Antibody Fv designs against a DUF721 domain-containing protein

An arginine on one of the target's helices, flanked by hydrophobic residues, was the most distinctive feature of this site. The target was a DUF721 domain-containing protein from Elusimicrobiota, possibly a single domain of it. All structures and binding outcomes were computed by a model, not measured.

Target sequence: MKFGQNPKKQWRSSQELDSRFNPLHSRLNQLMILNHVWNRLVGNKSQFWVLKAVKEDTLYVKVKQAVARNELVGYRNQLIAELNKHFETPWIHKIEIQ

Starting Fv: VH: QVQLQESGAEVMKPGASVKISCKATGYTFTFLLLEWVKQRPGHGLEWIGEINARFDRTYYNEKFKGKATFTADTSSNTAYMQLSSLTSEDSAVYYCARLGEKNDYWGQGTTLTVSS VL: DIELTQSPATLSVTPGDSVSLSCRASQSVFIFLHWYQQKSHESPRLLIKYASQKASGIPSRFSGSGSGTDFTLSINSVETEDFGMYFCQQVAGETLTFGGGTKLEIK

The two are predicted to dock like this:
């Protein structure tokens, strides 16, 4: 499942389904929570650290600028730790930079 | 076990300023996203704003811009909120809180009384 | 700002009753709505996050449902320790807002 570039278009069509009865919608809610938490944690840096996808336990982030890439590399482990605090079990174990 | 300990109750005169502290213990201060909340009888809970100490970013509810100022000292794991130009409308209990995690964490509340 | 309207303002019940508390948002907040309990002279406590996920240590009698604009907190078989104030909070907007609260009191 991939993150949209425009938050307005992200996951809106699935918002009204009951996630407790549909595992696919449960996963969609997880991705929306992850995106929400990312934006709150990194603030304006979300403009430069753009979420692209989650595959298994890996979060893929596109970085627009070389300076921002070096900064993200330095925060990777801290971001993984902070993101996982918002889920019942640790989910994201890697951040891959594109 | 995370704890948020706020500074003690304050009694202030109109026009003064006050600085309320919120010390975090038992918590890694890597990304301190800390909320400030006001509670007056009859007015419920109002979100004042938040500070992200790691990225040195503050966000204020428009109603509190110019009234509240957030700072943090990451070496002591302490956040501060200064309220300026106090009026009787500022009399309330003020909470610091860490929200949105597996559990939430709230300070015990700081009672501010502005007597006119 | 996103306005949250809680209803009813007061619920008077007998222990053992089951109740539902309503929170309605002025615009869609998707699932970004939390529920808090506050007892007299205490700090608020998180009950439900993201509309339906119970916080750690919250009894099974509490549940949350809804998405978009209409949200419900349900308490099956109210216990004496459940009396107090209940607030919803949206975390979708830039400015976080709380509902006005519902008081759950003994009949």
């Amino acid at each position: 499942m991939k993150f949209g570039q425009n938050p307005k278009k992200q996951w809106r069509s699935s918002q009204e389904l009951d996630s407790r009865f549909n595992p696919l919608h449960s996963r969609l809610n997880q991705l929306m929570i992850l995106n929400h938490v990312w934006n709150r944690l990194v603030g304006n840096k979300s403009q430069f650290w753009v979420l692209k996808a989650v595959k298994e336990d890996t979060l893929y982030v596109k970085v627009k600028q070389a300076v921002a890439r070096n900064e993200l590399v330095g925060y990777r482990n801290q971001l993984i730790a902070e993101l996982n605090k918002h889920f019942e079990t640790p989910w994201i174990h890697k951040i891959e930079i594109q | 076990q995370v704890q948020l300990q706020e500074s003690g109750a304050e009694v202030m005169k109109p026009g003064a300023s006050v600085k309320i502290s919120c010390k975090a213990t038992g918590y890694t201060f890597t990304f301190l996203l800390l909320e400030w909340v006001k509670q007056r009888p009859g007015h419920g809970l109002e979100w004042i704003g938040e500070i992200n100490a790691r990225f040195d970013r503050t966000y204020y509810n428009e109603k509190f811009k110019g009234k509240a100022t957030f700072t943090a000292d990451t070496s002591s794991n302490t956040a501060y909120m200064q309220l300026s130009s106090l009026t009787s409308e500022d009399s309330a209990v003020y909470y610091c809180a860490r929200l949105g995690e597996k559990n939430d964490y709230w300070g015990q509340g700081t009672t501010l009384t502005v007597s006119s | 700002d996103i306005e949250l309207t809680q209803s009813p303002a007061t619920l008077s019940v007998t222990p053992g009753d089951s109740v539902s508390l309503s929170c309605r948002a002025s615009q869609s907040v998707f699932i970004f709505l939390h529920w808090y309990q506050q007892k007299s002279h205490e700090s608020p406590r998180l009950l439900i996050k993201y509309a339906s996920q119970k916080a750690s240590g919250i009894p099974s009698r509490f549940s949350g449902s809804g998405s978009g604009t209409d949200f419900t907190l349900s308490i099956n078989s109210v216990e004496t320790e459940d009396f107090g104030m209940y607030f919803c909070q949206q975390v979708a907007g830039e400015t976080l807002t709380f509902g006005g609260g519902t008081k759950l009191e003994i009949k």

Heavy- and light-chain residues carry the prefixes H: and L: and are numbered sequentially along each chain; target residues have no prefix. Each candidate was built on and compared with the current lead, initially the starting Fv, in which H:E35 and H:E50 formed salt bridges with that arginine, R40.

The first candidate, H:F31S with L:Y50F, was expected to be a far weaker binder. H:F31 in CDR-H1 had packed against Y75, Q78, L79 and E82, and L:Y50 in CDR-L2 against I33. The candidate could not be docked reliably, and the effects of losing a ring and a hydroxyl could not be separated.

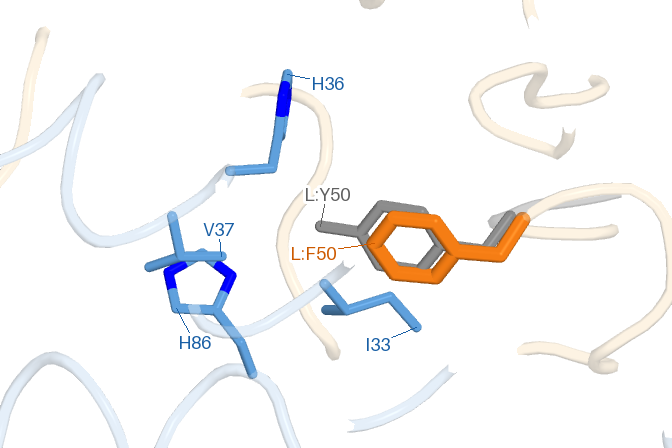
L:Y50F near I33, H36, V37 and H86, overlaid on the earlier pose, with the old side chain gray, the new one orange and target residues blue. The close-ups each come from a single predicted structure, whose polar contacts are dashed; the text follows the consensus of the predictions, so the two can differ.

H:F55W with H:G100Y left predicted affinity about the same. In CDR-H2, tryptophan kept the phenylalanine's contacts with V42, K45, W49 and Y75 but lost L41. In CDR-H3, tyrosine retained the backbone hydrogen bond to H86 and added packing and a hydrogen bond with R40, while H:K102 lost its bond to the E88 backbone. Gains and losses may have cancelled.

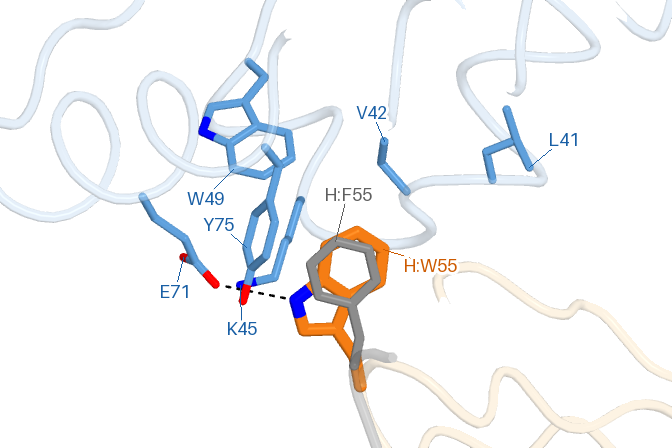
H:F55W among L41, V42, K45, W49 and Y75.

H:R54K made no appreciable difference to predicted affinity. Lysine preserved both the positive charge and the packing on Y75 at this CDR-H2 position. Elsewhere, H:F31 lost Q78, L79 and E82, while H:L32 reached E82 and L:Y50 hydrogen-bonded to H86.

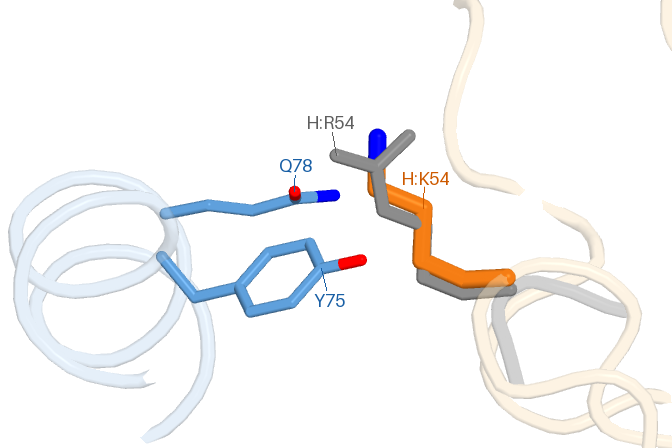
H:R54K beside Y75 and Q78.

Predicted affinity was lower for H:F31Y with L:I31V. Tyrosine hydrogen-bonded to Q78 and packed on it, but gave up Y75, L79 and E82. In CDR-L1, the shorter valine only grazed N29, whereas isoleucine had covered N29 and I33. Either loss of packing could have been responsible.

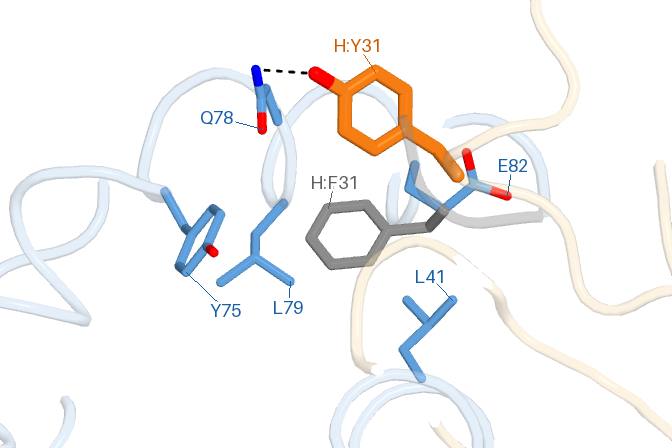
H:F31Y near Y75, Q78, L79 and E82.

L:K49R with L:Y50S was expected to be a much weaker binder. The framework lysine had only brushed H86, while serine removed the ring that lay on I33. No dependable pose emerged, so the new contacts could not be assessed.

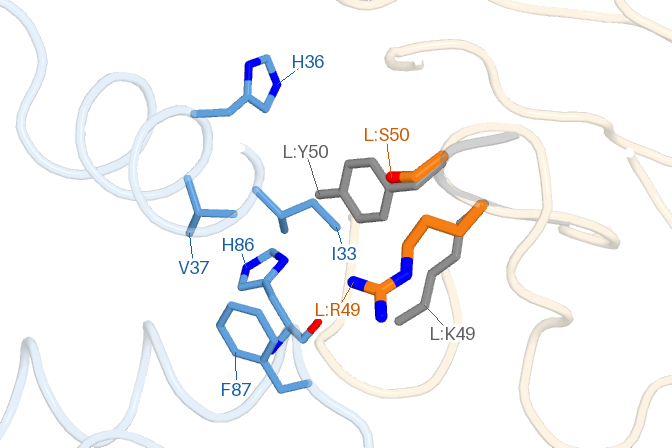
L:Y50S and L:K49R near I33, H86 and F87, overlaid on the earlier pose.

With H:E101T, predicted affinity was essentially unchanged. Threonine removed a CDR-H3 negative charge close to E82 and still packed on K85 and H86, and L:Y50 gained a hydrogen bond to H86. The like-charge pairing had apparently cost little.

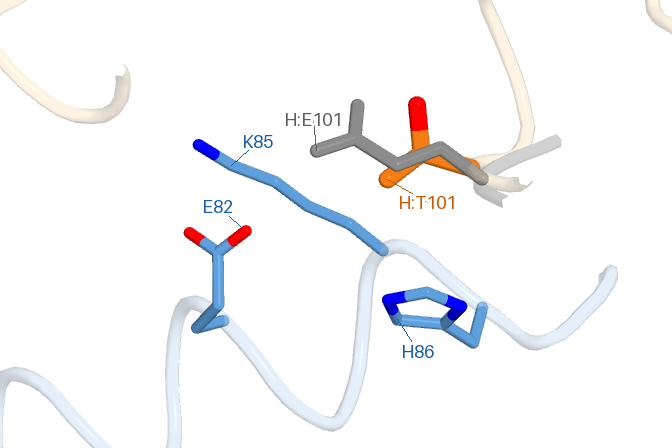
H:E101T beside E82, K85 and H86.

H:R54L was expected to be a stronger binder and became the current lead. Leucine packed on Y75 as arginine had. Since lysine had brought no gain, this aromatic surface probably suited a compact hydrophobic side chain better than a long, charged one.

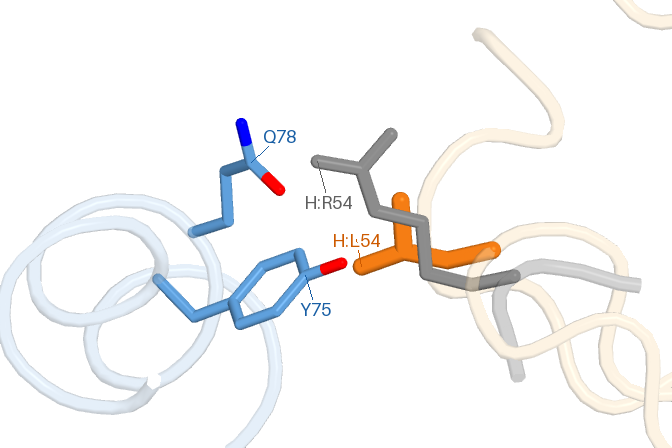
H:R54L beside Y75 and Q78.

H:F31V with L:Y50S had lower predicted affinity. Valine reached only E82, losing Y75, Q78 and L79, while serine still touched I33. A new hydrogen bond from L:K49 to the H86 backbone apparently did not make up for shrinking both aromatic residues.

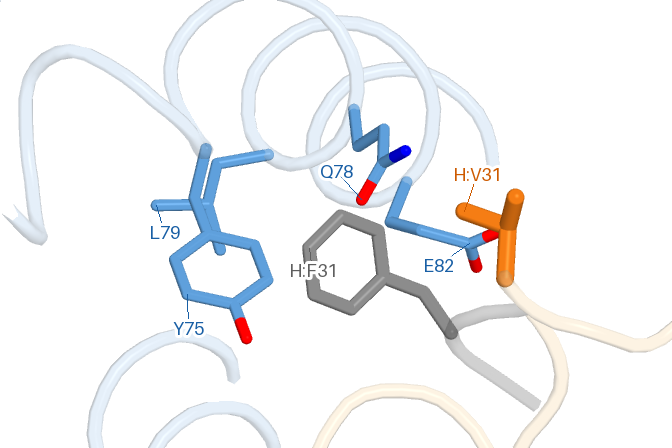
H:F31V near Y75, Q78, L79 and E82.

L:Y50D with L:V91T was expected to be a weaker binder. Aspartate made only glancing contact with I33, a hydrophobic partner ill suited to a carboxylate, whereas threonine in CDR-L3 kept valine's backbone hydrogen bond to H36. That made the aspartate the likelier cause, though it was not tested alone. Elsewhere, H:L32 gained L41 and L:K49 bonded to the H86 backbone.

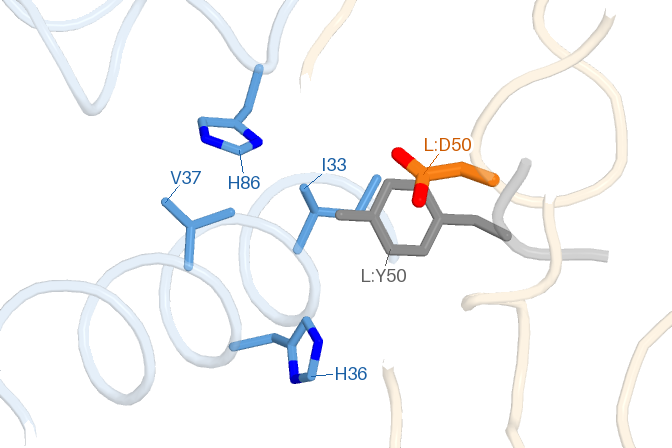
L:Y50D near I33, H36, V37 and H86.

Predicted affinity held roughly steady for H:L33Q with H:E35D, both in CDR-H1. Leucine had packed on R40 and L41, but glutamine merely skimmed L41, and the shorter aspartate lost the R40 salt bridge. New contacts may have compensated: H:F55 reached L79, and the L:G93 backbone hydrogen-bonded to R40.

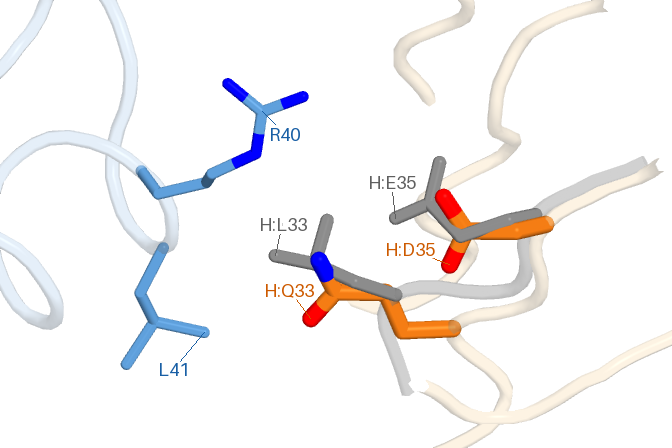
H:L33Q and H:E35D beside R40 and L41.

H:F55H with L:L96P lowered predicted affinity. The smaller, more polar histidine kept none of phenylalanine's packing on L41, V42, K45, W49 and Y75, and proline in CDR-L3 lost leucine's marginal contact with R40. H:N52 gained a hydrogen bond to the R40 backbone, but vacating the largely hydrophobic patch probably mattered more.

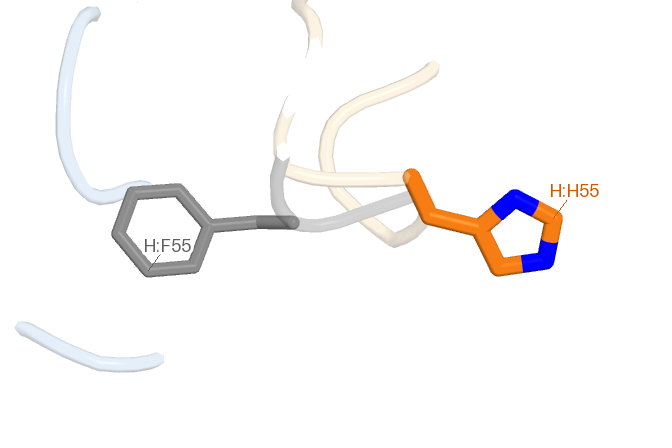
H:F55H, with the old binder overlaid on the new pose and no target residue close enough to draw.

Predicted affinity was higher for H:L99W with L:L96W, which became the current lead. The leucines had scarcely reached H86 and R40, respectively. Now H:W99 in CDR-H3 packed on H86 and made a backbone hydrogen bond to K85, while L:W96 packed on R40. The pose shifted: H:Y59 gained packing on R40, L:K49 bonded to the K85 backbone and L:Y50 to H86, while H:L33 and H:E35 lost their R40 contacts. Broad indole rings plausibly filled space beside the arginine and histidine, but neither substitution could be credited alone.

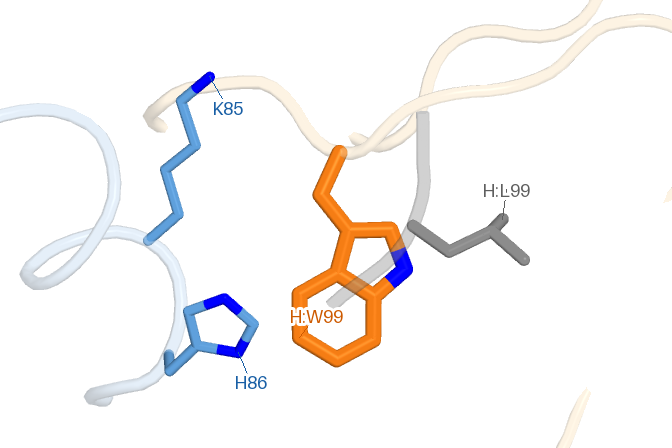
H:L99W beside K85 and H86, with the old binder overlaid on the new pose.

L:Y50G was expected to be a far weaker binder. Tyrosine had packed on I33 and H86 and hydrogen-bonded to H86; with glycine, the model found no convincing pose. This lone substitution suggested that the side chain anchored the light chain.

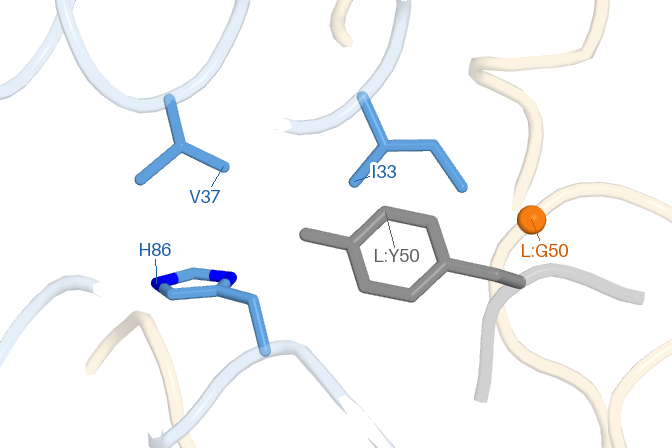
L:Y50G near I33, V37 and H86.

H:G100P gave lower predicted affinity. A faint contact with K85 became a faint one with H86, and H:E101 packed on K85 while again approaching the like-charged E82. These contacts explained little; proline may have constrained CDR-H3 unfavorably.

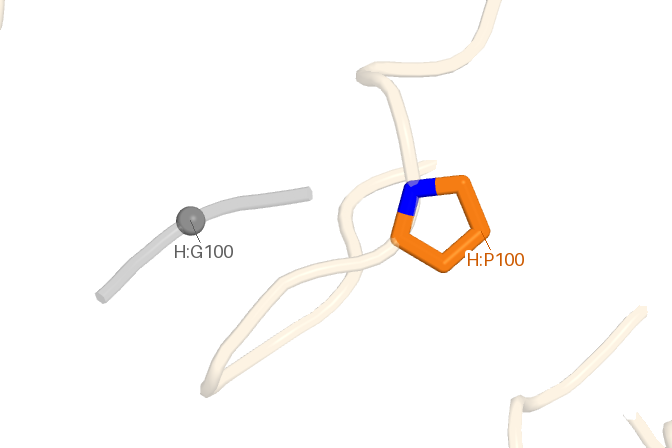
H:G100P, with the old binder overlaid on the new pose and no target residue near enough to show.

L:F32Y with L:Q53T was expected to be a stronger binder and was carried forward as the current lead. In CDR-L1, tyrosine kept the ring's packing on I33 and H36 and exchanged packing on M32 for a hydrogen bond to its backbone. In CDR-L2, threonine still packed on E88 but lost glutamine's bond to its backbone. The added hydroxyl on the ring was a plausible, unisolated source of the gain.

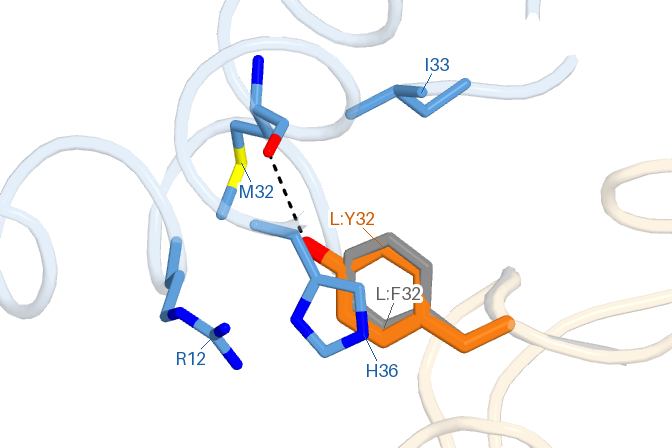
L:F32Y beside M32, I33 and H36.

Tried on this lead, H:G100P again had lower predicted affinity. Where glycine had grazed K85, proline made a backbone hydrogen bond to H86; H:W99 gained V37 and R40, and H:E101 gained K85. However, the hydrogen bonds from H:W99 to K85 and from H:Y59 to R40 disappeared, as did L:Y32 packing on I33. Since tyrosine had been tolerated here in an earlier pair, proline's rigidity seemed a likelier problem than size.

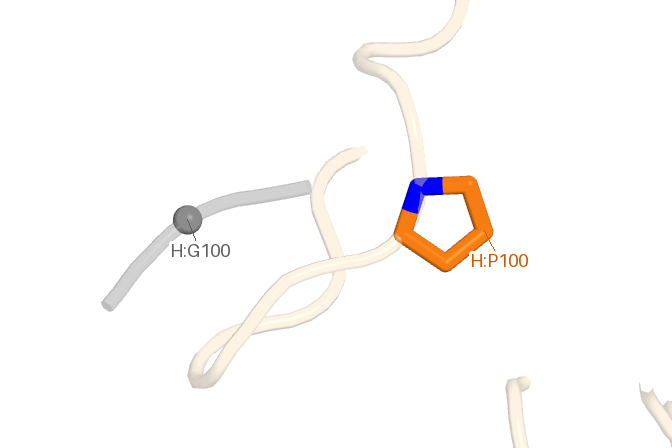
H:G100P, with the previous binder overlaid on the new pose and no target residue within drawing range.

The best design combined H:R54L, H:L99W, L:L96W, L:F32Y and L:Q53T. Its interface was modelled with confidence, and its predicted affinity was far higher than that of the starting Fv.

Best design: VH: QVQLQESGAEVMKPGASVKISCKATGYTFTFLLLEWVKQRPGHGLEWIGEINALFDRTYYNEKFKGKATFTADTSSNTAYMQLSSLTSEDSAVYYCARWGEKNDYWGQGTTLTVSS VL: DIELTQSPATLSVTPGDSVSLSCRASQSVFIYLHWYQQKSHESPRLLIKYASTKASGIPSRFSGSGSGTDFTLSINSVETEDFGMYFCQQVAGETWTFGGGTKLEIK

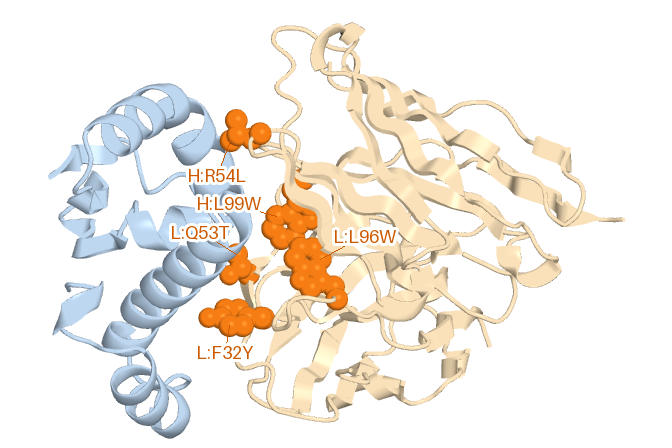
The whole final complex, with the target pale blue, the binder pale orange and side chains that differ from the start as orange spheres.

Overall, the predictions favored aromatic packing supported by hydrogen bonds. R40 was best accommodated by the rings of L:W96 and H:Y59 and a salt bridge from H:E50, while the H:E35 bridge appeared dispensable. The patch around L41, V42, W49 and Y75 suited a large hydrophobic ring at H:55, with leucine preferred to a positive charge at H:54. Near K85 and H86, the best design placed H:W99, with H:R98 pairing with E82. The M32, I33 and H36 surface was served by L:F30, L:I31 and L:Y32, with L:Y50 spanning I33 and H86.

The predictions most clearly disfavored glycine at L:50 and proline at H:100. Other replacements of L:Y50, histidine at H:55 and replacements of H:F31 also accompanied lower predicted affinity, but only in paired substitutions, and H:F31 was no longer a main contact in the best design.